Nanobody edits against a pyridine nucleotide-disulphide oxidoreductase dimerisation domain

A glutamine at the end of a helix marked this site, with hydrophobic side chains beside it and several arginines beyond. It belonged to the target, a pyridine nucleotide-disulphide oxidoreductase dimerisation domain-containing protein from Pseudomonadota. Every structure and binding effect described here was computed, and none was measured.

Target sequence: MATVGLTEAEAIEQGFSVDTRELDLENVPRALVNFDTGGFIKLVAERDSGRLLGVQAVAGEAGELIQTAVMALRARMTVHDIANELFPYLTMVEGLKLCAQTFTKDVTQLSCCAG

Starting nanobody: QVQLQESGGGLVQAGGSLTLSCAVSGLIDSVEAVGWFRQAPGKEREFVAAIFWTTGKPYYTDSVKGRFTISRDNAKNTVFLQMNSLKPEDTAVYYCAATTELLPVPRLIASRFDYWGQGTQVTVSS

The two are predicted to dock like this:
């Protein structure tokens, strides 16, 4: 498992009001193409602002994915910024964008459109 | 770049009180926490207290809980350490430090703080 920033519990402990989303890798097109859907991507955000506070991932290529998350945290991006940013198609790092989109979209909408 | 300047150190008798100040300037929007560390002669720098910048929540090491209070004046970007019931073992150089990382509590250690003041001597006589 790769992690950066705060877990949900750590963010709550510091006084943040927290919102989280977890995306199973079966909803990540690169993981489907690789037949490697065991795992998840989790985003921890400040509820009102959407500011990214942390990322936890269990995935193949998690190191590369988490490095993108490090930069997003450093830039003080929100999950809405991530959801609207340009990510390379058919990569594991695209999963960050997809997970961020679930803050406003139903995960079944993502699975429906992956097809 | 974040710059920190401490003031308020001095000599005080055991049981007395002292307030340290830390003026924070520069890229203050990048700051995630400001804290106080102290270093007694012949010892390593140790964590005393911190205030998380976004939430204002304080955290204290066990040996100072109930005696020390950390606070922040947002208008002046100044962090205060109110030290009450001082003991000779509180004698040290006190450093203000800042980090730009979101750190969980166990990681509030000197190596994770990037910006440091010059230090102010606190001496508690018996």
């Amino acid at each position: 498992m790769a992690t950066v920033g705060l877990t949900e519990a750590e963010a709550i402990e510091q006084g943040f009001s927290v919102d989280t989303r977890e995306l199973d890798l079966e909803n990540v097109p690169r993981a489907l193409v690789n037949f490697d859907t065991g795992g998840f991507i989790k985003l921890v955000a400040e509820r009102d602002s959407g500011r990214l506070l942390g990322v936890q991932a269990v995935a193949g290529e998690a190191g590369e994915l988490i490095q993108t998350a490090v930069m997003a945290l450093r830039a003080r991006m929100t999950v809405h910024d991530i959801a609207n940013e340009l990510f390379p198609y058919l990569t594991m790092v695209e999963g960050l964008k997809l997970c961020a989109q679930t803050f406003t979209k139903d995960v079944t909408q993502l699975s429906c459109c992956a097809g | 770049q974040v710059q920190l300047q401490e003031s308020g150190g001095g000599l005080v008798q055991a049981g007395g009180s002292l307030t340290l100040s830390c003026a924070v300037s520069g890229l203050i929007d990048s700051v995630e926490a400001v804290g106080w560390f102290r270093q007694a002669p012949g010892k390593e720098r140790e964590f005393v207290a911190a205030i998380f910048w976004t939430t204002g929540k304080p955290y204290y090491t066990d040996s100072v809980k109930g005696r020390f209070t950390i606070s922040r004046d947002n208008a002046k970007n100044t962090v205060f350490l109110q030290m009450n019931s001082l003991k000779p073992e509180d004698t040290a150089v006190y450093y203000c430090a800042a980090t730009t990382e979101l750190l969980p509590v166990p990681r509030l250690i000197a190596s994770r703080f990037d910006y440091w003041g010059q230090g102010t001597q606190v001496t508690v006589s018996s």

Numbering ran sequentially along each chain, without an antibody scheme. The glutamine, target Gln14, met the binder's CDR2 and CDR3 loops, while CDR1 faced target Arg51 and Arg76. Each variant was built on and compared with the baseline, the best design up to that point.

1. Following Glu32Asp, Phe52Tyr, Leu102Glu and Leu103Trp, the complex was predicted to be far less stable. No reliable pose emerged, so the new contacts were unknown. The edits touched all three loops, including binder Leu102, which had rested against target Leu6, Phe16 and Leu53. The starting design remained the baseline.

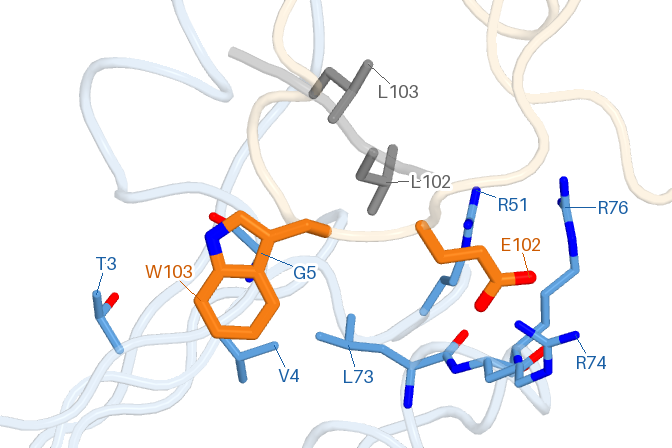
Leu102Glu and Leu103Trp overlaid on the earlier pose near target Arg51, Leu73 and Arg76, with old side chains gray, new ones orange and target residues blue. Throughout, dashed lines are the polar contacts of just the one model drawn; the discussion ignores those that don't recur across predictions.

2. Once Leu102Glu and Leu103Trp alone were made in CDR3, predicted binding was far looser, again without a dependable pose. This rejected pair thus sufficed to do the damage. Burying a carboxylate in a hydrophobic patch was a plausible cause, though tryptophan might also have disturbed the backbone hydrogen bond from binder residue 103 to target Gln14.

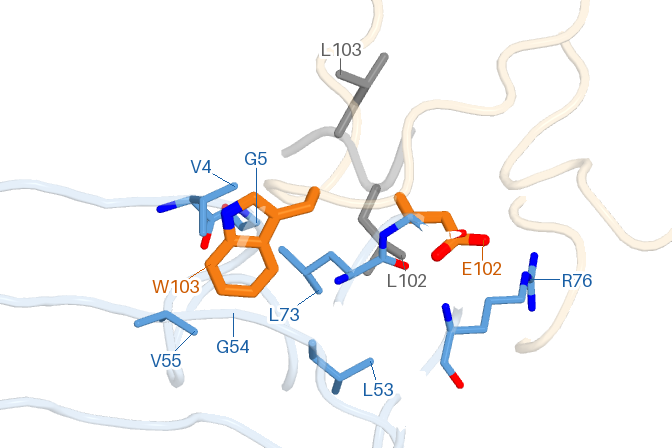
Leu102Glu and Leu103Trp overlaid on the earlier pose near target Val4, Leu53 and Leu73.

3. With Glu101Phe, predicted binding went up. This CDR3 glutamate had made no lasting contact, whereas phenylalanine packed against target Arg74. Arginine offers a hydrocarbon stem and a flat charged group, both suitable partners for a ring, which probably explained the gain. This variant became the baseline.

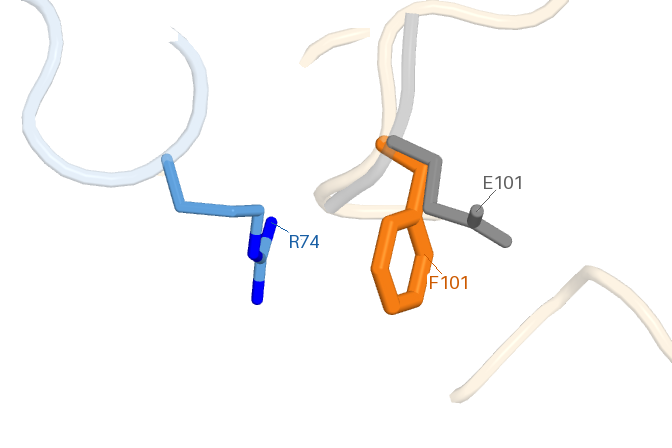
Glu101Phe beside target Arg74.

4. Against the target, the Glu32Asp and Phe101Trp variant was predicted to perform about on par with the baseline, which stayed. The shorter CDR1 acid kept its salt bridges to target Arg51 and Arg76, and tryptophan reached target Val70 as well as Arg74. Binder Leu102 gained contact with target Arg51, but binder Asp29 lost its backbone hydrogen bond to target Arg76. These changes may have cancelled.

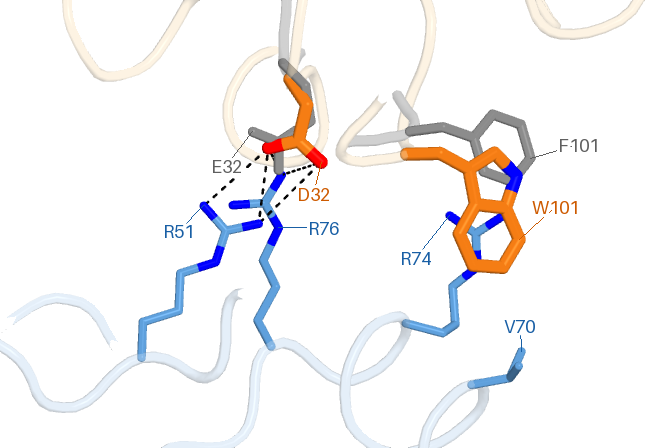
Glu32Asp and Phe101Trp with target Arg51, Val70, Arg74 and Arg76.

5. Pro104Thr probably left the binder holding less tightly, by the prediction, and was dropped. The CDR3 proline had lain against target Leu6 and Glu10, and threonine kept only Glu10. The cost may have come from losing hydrophobic contact, or from losing proline's restraint on the loop.

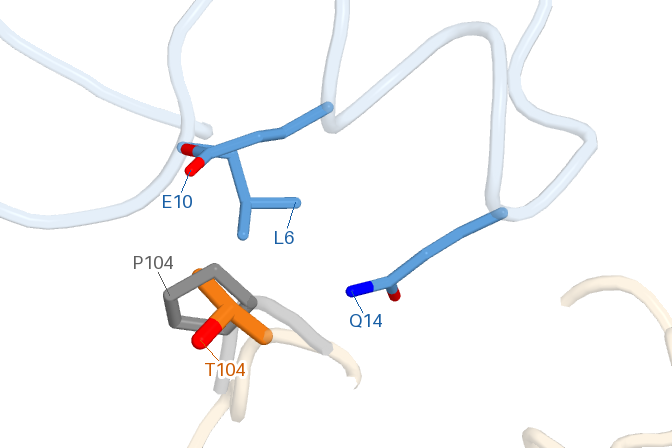
Pro104Thr with target Leu6, Glu10 and Gln14.

6. Following Thr54Glu, the modelled complex was about equally stable. The new CDR2 glutamate preserved threonine's packing on target Phe16 and added a salt bridge to target Arg51. Such pairs often repay little more than the cost of shedding water, which may have applied here. The baseline was unchanged.

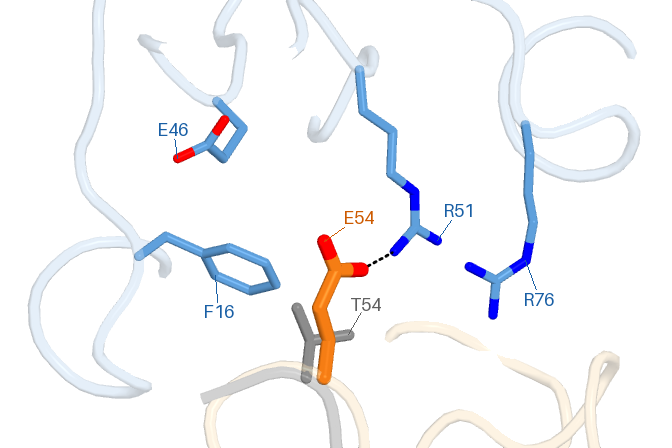
Thr54Glu with target Phe16, Glu46, Arg51 and Arg76.

7. Once Thr55Ser, Lys57Arg, Phe101Tyr and Leu103Val were introduced, the binder was expected to bind more loosely. Binder Ser55 kept its hydrogen bond to the target Gln14 backbone but, lacking threonine's methyl, stopped packing on Gln14 and Phe16. Binder Arg57 added a hydrogen bond to the target Ile12 backbone, and Tyr101 and Val103 preserved the old contacts. Lost packing was a possible but unisolated cause, and nothing was kept.

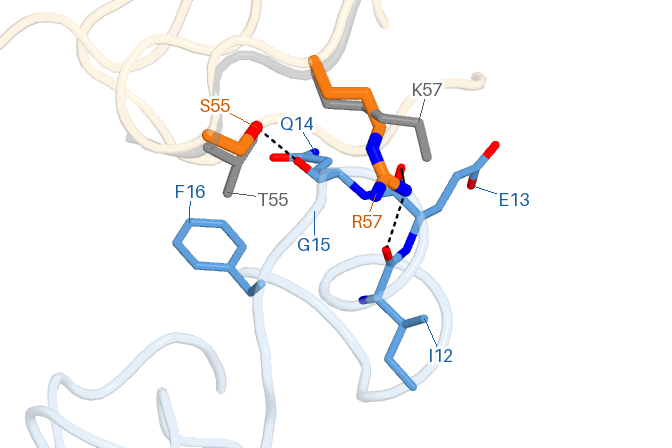
Lys57Arg and Thr55Ser along target Ile12 to Phe16.

8. With Glu32Lys, Phe101Trp, Pro104Ile and Val105Ile, computed binding fell steeply, and no trustworthy pose was found. Lysine put a positive charge where an acid had paired with target Arg51 and Arg76, making repulsion a reasonable suspect. The loss of binder Pro104, already costly alone, was another. The variant was discarded.

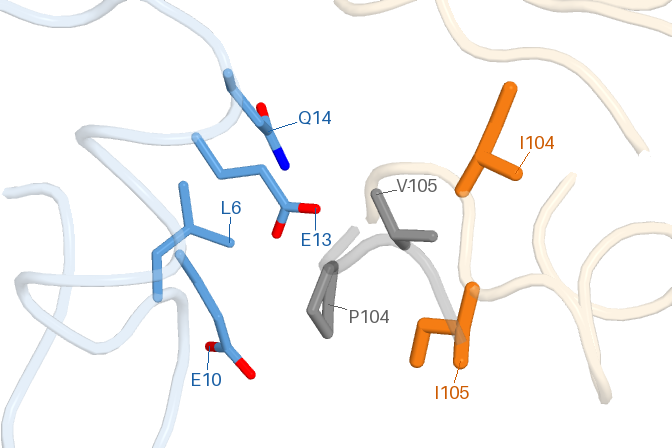
Pro104Ile and Val105Ile overlaid on the earlier pose near target Leu6, Glu10, Glu13 and Gln14.

9. The variant with Val31Leu, Lys57Ile, Thr100Ser and Leu103Ile was predicted to perform worse than the baseline and was set aside. Binder Ile57 still packed on target Gln14 but could not make lysine's hydrogen bond to the target Glu13 backbone. Binder Leu31 still only grazed target Arg76, while Ser100 and Ile103 retained hydrogen bonds to target Arg74 and Gln14 respectively. No single edit could be blamed.

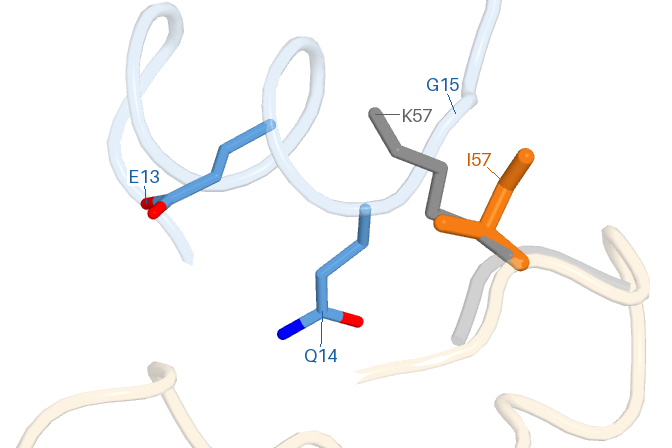
Lys57Ile with target Glu13, Gln14 and Gly15.

10. Phe52Gln and Leu102Met left the modelled binder holding far less tightly, with no credible pose, and neither was kept. Glutamine replaced a ring that had covered target Gln14, and flexible methionine replaced the branched leucine in the hydrophobic patch. Either could have undone the fit.

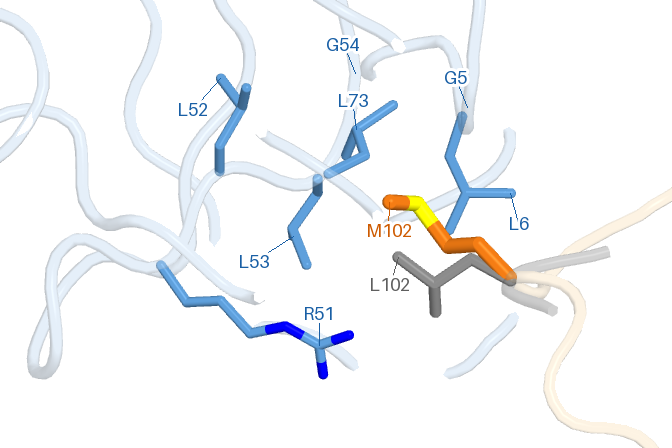
Leu102Met overlaid on the earlier pose near target Leu6, Arg51, Leu53 and Leu73.

11. Following Phe52Ile and Tyr59Phe, both in CDR2, the complex was predicted to be more stable. Isoleucine reached target Phe16 as well as Gln14, and binder Phe59 settled against target Glu13 and Gln14, where tyrosine had made no steady contact. The added nonpolar packing apparently outweighed losing binder Thr54's packing on target Phe16 and binder Lys57's hydrogen bond to target Glu13. The pair entered the baseline together.

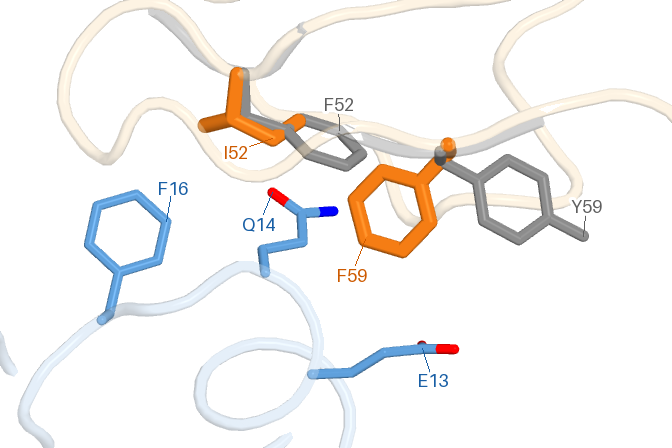
Phe52Ile and Tyr59Phe with target Glu13, Gln14 and Phe16.

12. Once Glu32Asp, Thr54Glu, Leu103Phe and Arg107Glu were made, predicted binding was tighter, and all four joined the baseline. Binder Asp32 kept its salt bridges, and Glu54 packed on target Phe16 and paired with Arg51, despite lying near the like-charged target Glu46. Binder Phe103 kept the backbone hydrogen bond, and Glu107 made no steady contact. In CDR3, Phe101 gained target Val4 and Leu73, and Leu102 gained target Arg51. The loop may have seated better, but no edit could be credited alone.

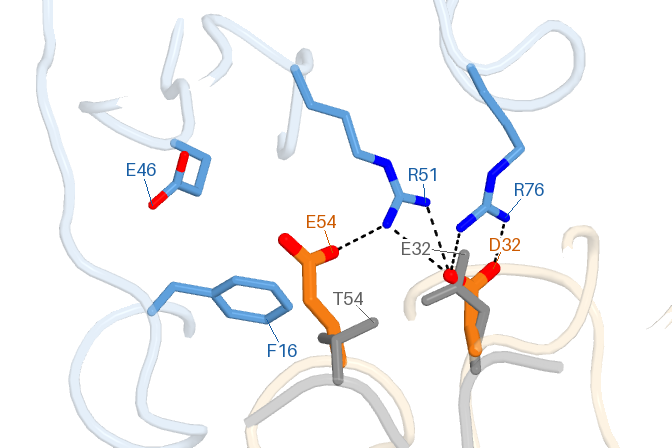
Glu32Asp and Thr54Glu with target Phe16, Glu46, Arg51 and Arg76.

13. With Asp32Glu, Ile52Phe, Glu54Arg and Phe101Glu, predicted binding dropped sharply, so the baseline stood. Binder Arg54 paired with target Glu46 instead of Arg51, binder Glu101 paired with target Arg74, and Glu32 kept the existing salt bridges. However, binder residue 101 lost its packing on target Val4, Leu73 and Arg74, residue 52 left target Phe16, and Phe59 and Val105 left target Gln14. Charge pairing seemed a poor substitute for that packing.

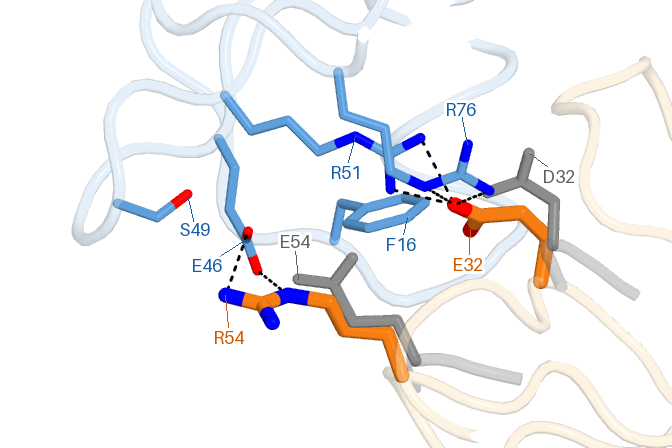
Glu54Arg and Asp32Glu with target Phe16, Glu46, Arg51 and Arg76.

14. Against the target, the Phe59His and Leu102Gln variant was predicted to perform far worse, and it was not kept. Histidine only brushed target Gln14. Glutamine left target Leu6, Phe16 and Leu53 and merely skimmed Arg51, Leu73 and Arg74. More polar side chains apparently suited these packing sites poorly, even though binder Lys57 regained its hydrogen bond to target Glu13.

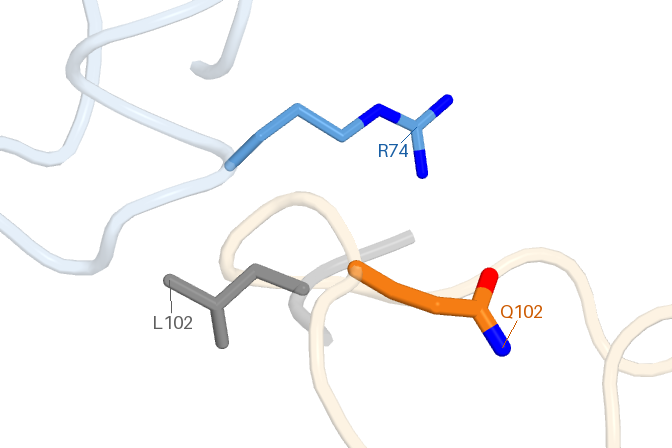
Leu102Gln near target Arg74, with the old binder overlaid on the new pose.

15. Ser30Gly and Phe59Leu probably left the modelled binder holding less tightly, and both were dropped. Glycine preserved the CDR1 backbone hydrogen bond to target Arg76. Leucine packed on target Gln14 but lost Glu13, which binder Lys57 took up, and binder Val105 slipped off Gln14. A flat ring may have covered this helix better, although glycine's flexibility could also have contributed.

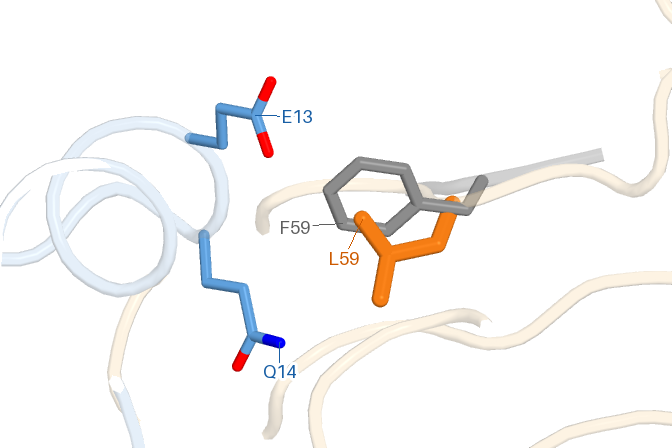
Phe59Leu with target Glu13 and Gln14.

16. Following Lys57Glu, the computed complex was less stable, and lysine stayed. Glutamate still packed on target Gln14, but binder Thr55 and Val105 lost that contact, and binder Leu102 lost target Arg51. An acid near target Glu13 may have been repelled, shifting the loops.

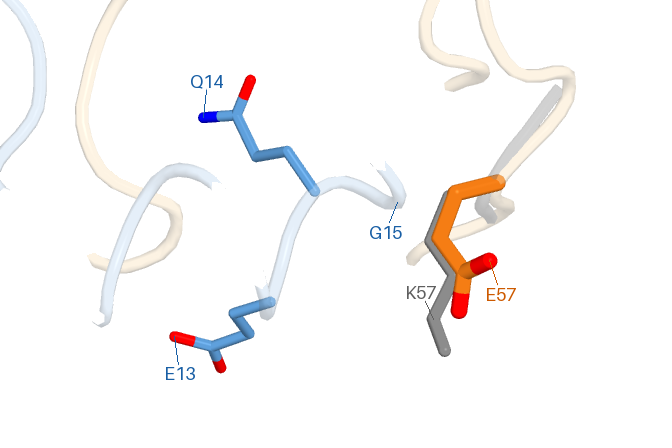
Lys57Glu with target Glu13, Gln14 and Gly15.

17. Once Pro104Asn was made, the binder was predicted to bind more loosely, and proline was retained. Asparagine packed on target Glu10 and hydrogen-bonded to it, but gave up Leu6, as threonine had. Binder Val105 also lost target Gln14. The new bond apparently could not replace proline's fit.

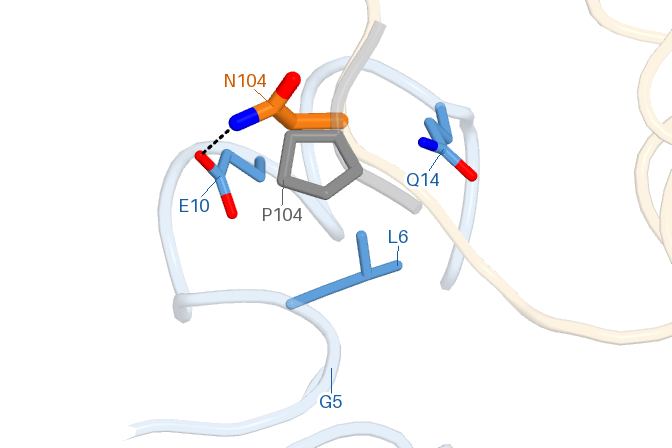
Pro104Asn with target Gly5, Leu6, Glu10 and Gln14.

18. With Ser30Asp, Thr55Pro, Lys57Ser and Pro104Leu, predicted binding went far down, leaving no reliable pose and the baseline intact. Proline at binder position 55 could not donate a hydrogen bond to the target Gln14 backbone, and the useful Pro104 was gone too. Their separate effects were unknown.

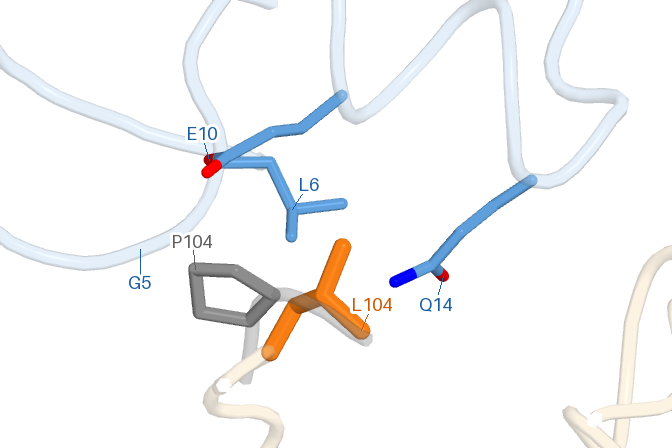
Pro104Leu overlaid on the earlier pose near target Gly5, Leu6, Glu10 and Gln14.

The best design was variant 12, carrying Glu32Asp, Phe52Ile, Thr54Glu, Tyr59Phe, Glu101Phe, Leu103Phe and Arg107Glu. It had a confidently modelled interface and was predicted to bind far better than the start.

Final nanobody: QVQLQESGGGLVQAGGSLTLSCAVSGLIDSVDAVGWFRQAPGKEREFVAAIIWETGKPFYTDSVKGRFTISRDNAKNTVFLQMNSLKPEDTAVYYCAATTFLFPVPELIASRFDYWGQGTQVTVSS

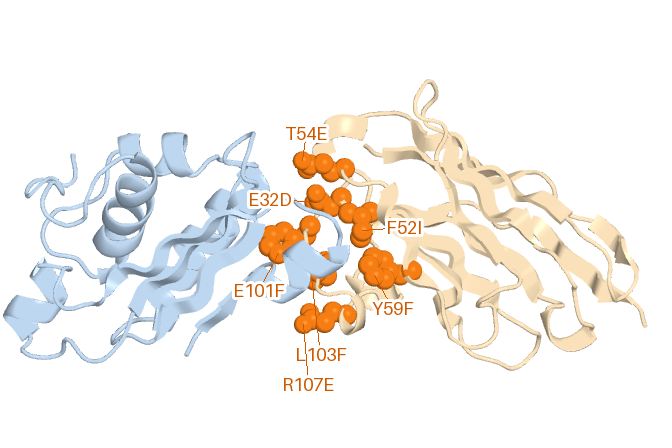
The whole final complex, with the target pale blue, the binder pale orange and side chains that differ from the start as orange spheres.

The predictions favored a binder that packed closely around target Gln14 and covered the neighboring hydrophobic surface. In CDR3, that meant an aromatic ring at 101 against target Val4, Leu73 and Arg74, leucine at 102 against Leu6, Phe16 and Leu53, and proline at 104 against Leu6 and Glu10. Position 103 bonded to target Gln14 through its backbone, with several hydrophobic side chains. In CDR2, the favored set was Ile52, Thr55, Lys57 and Phe59, spread over target Glu13 to Phe16. In CDR1, either acid at 32 paired with target Arg51 and Arg76, while binder Glu54 was compatible but brought no clear gain alone.

The predictions argued against an acid at binder position 57, against replacing Pro104, and against trading nonpolar packing for salt bridges or hydrogen bonds. Every variant that replaced Leu102 or put lysine at 32 fared far worse, although those edits were never tested singly.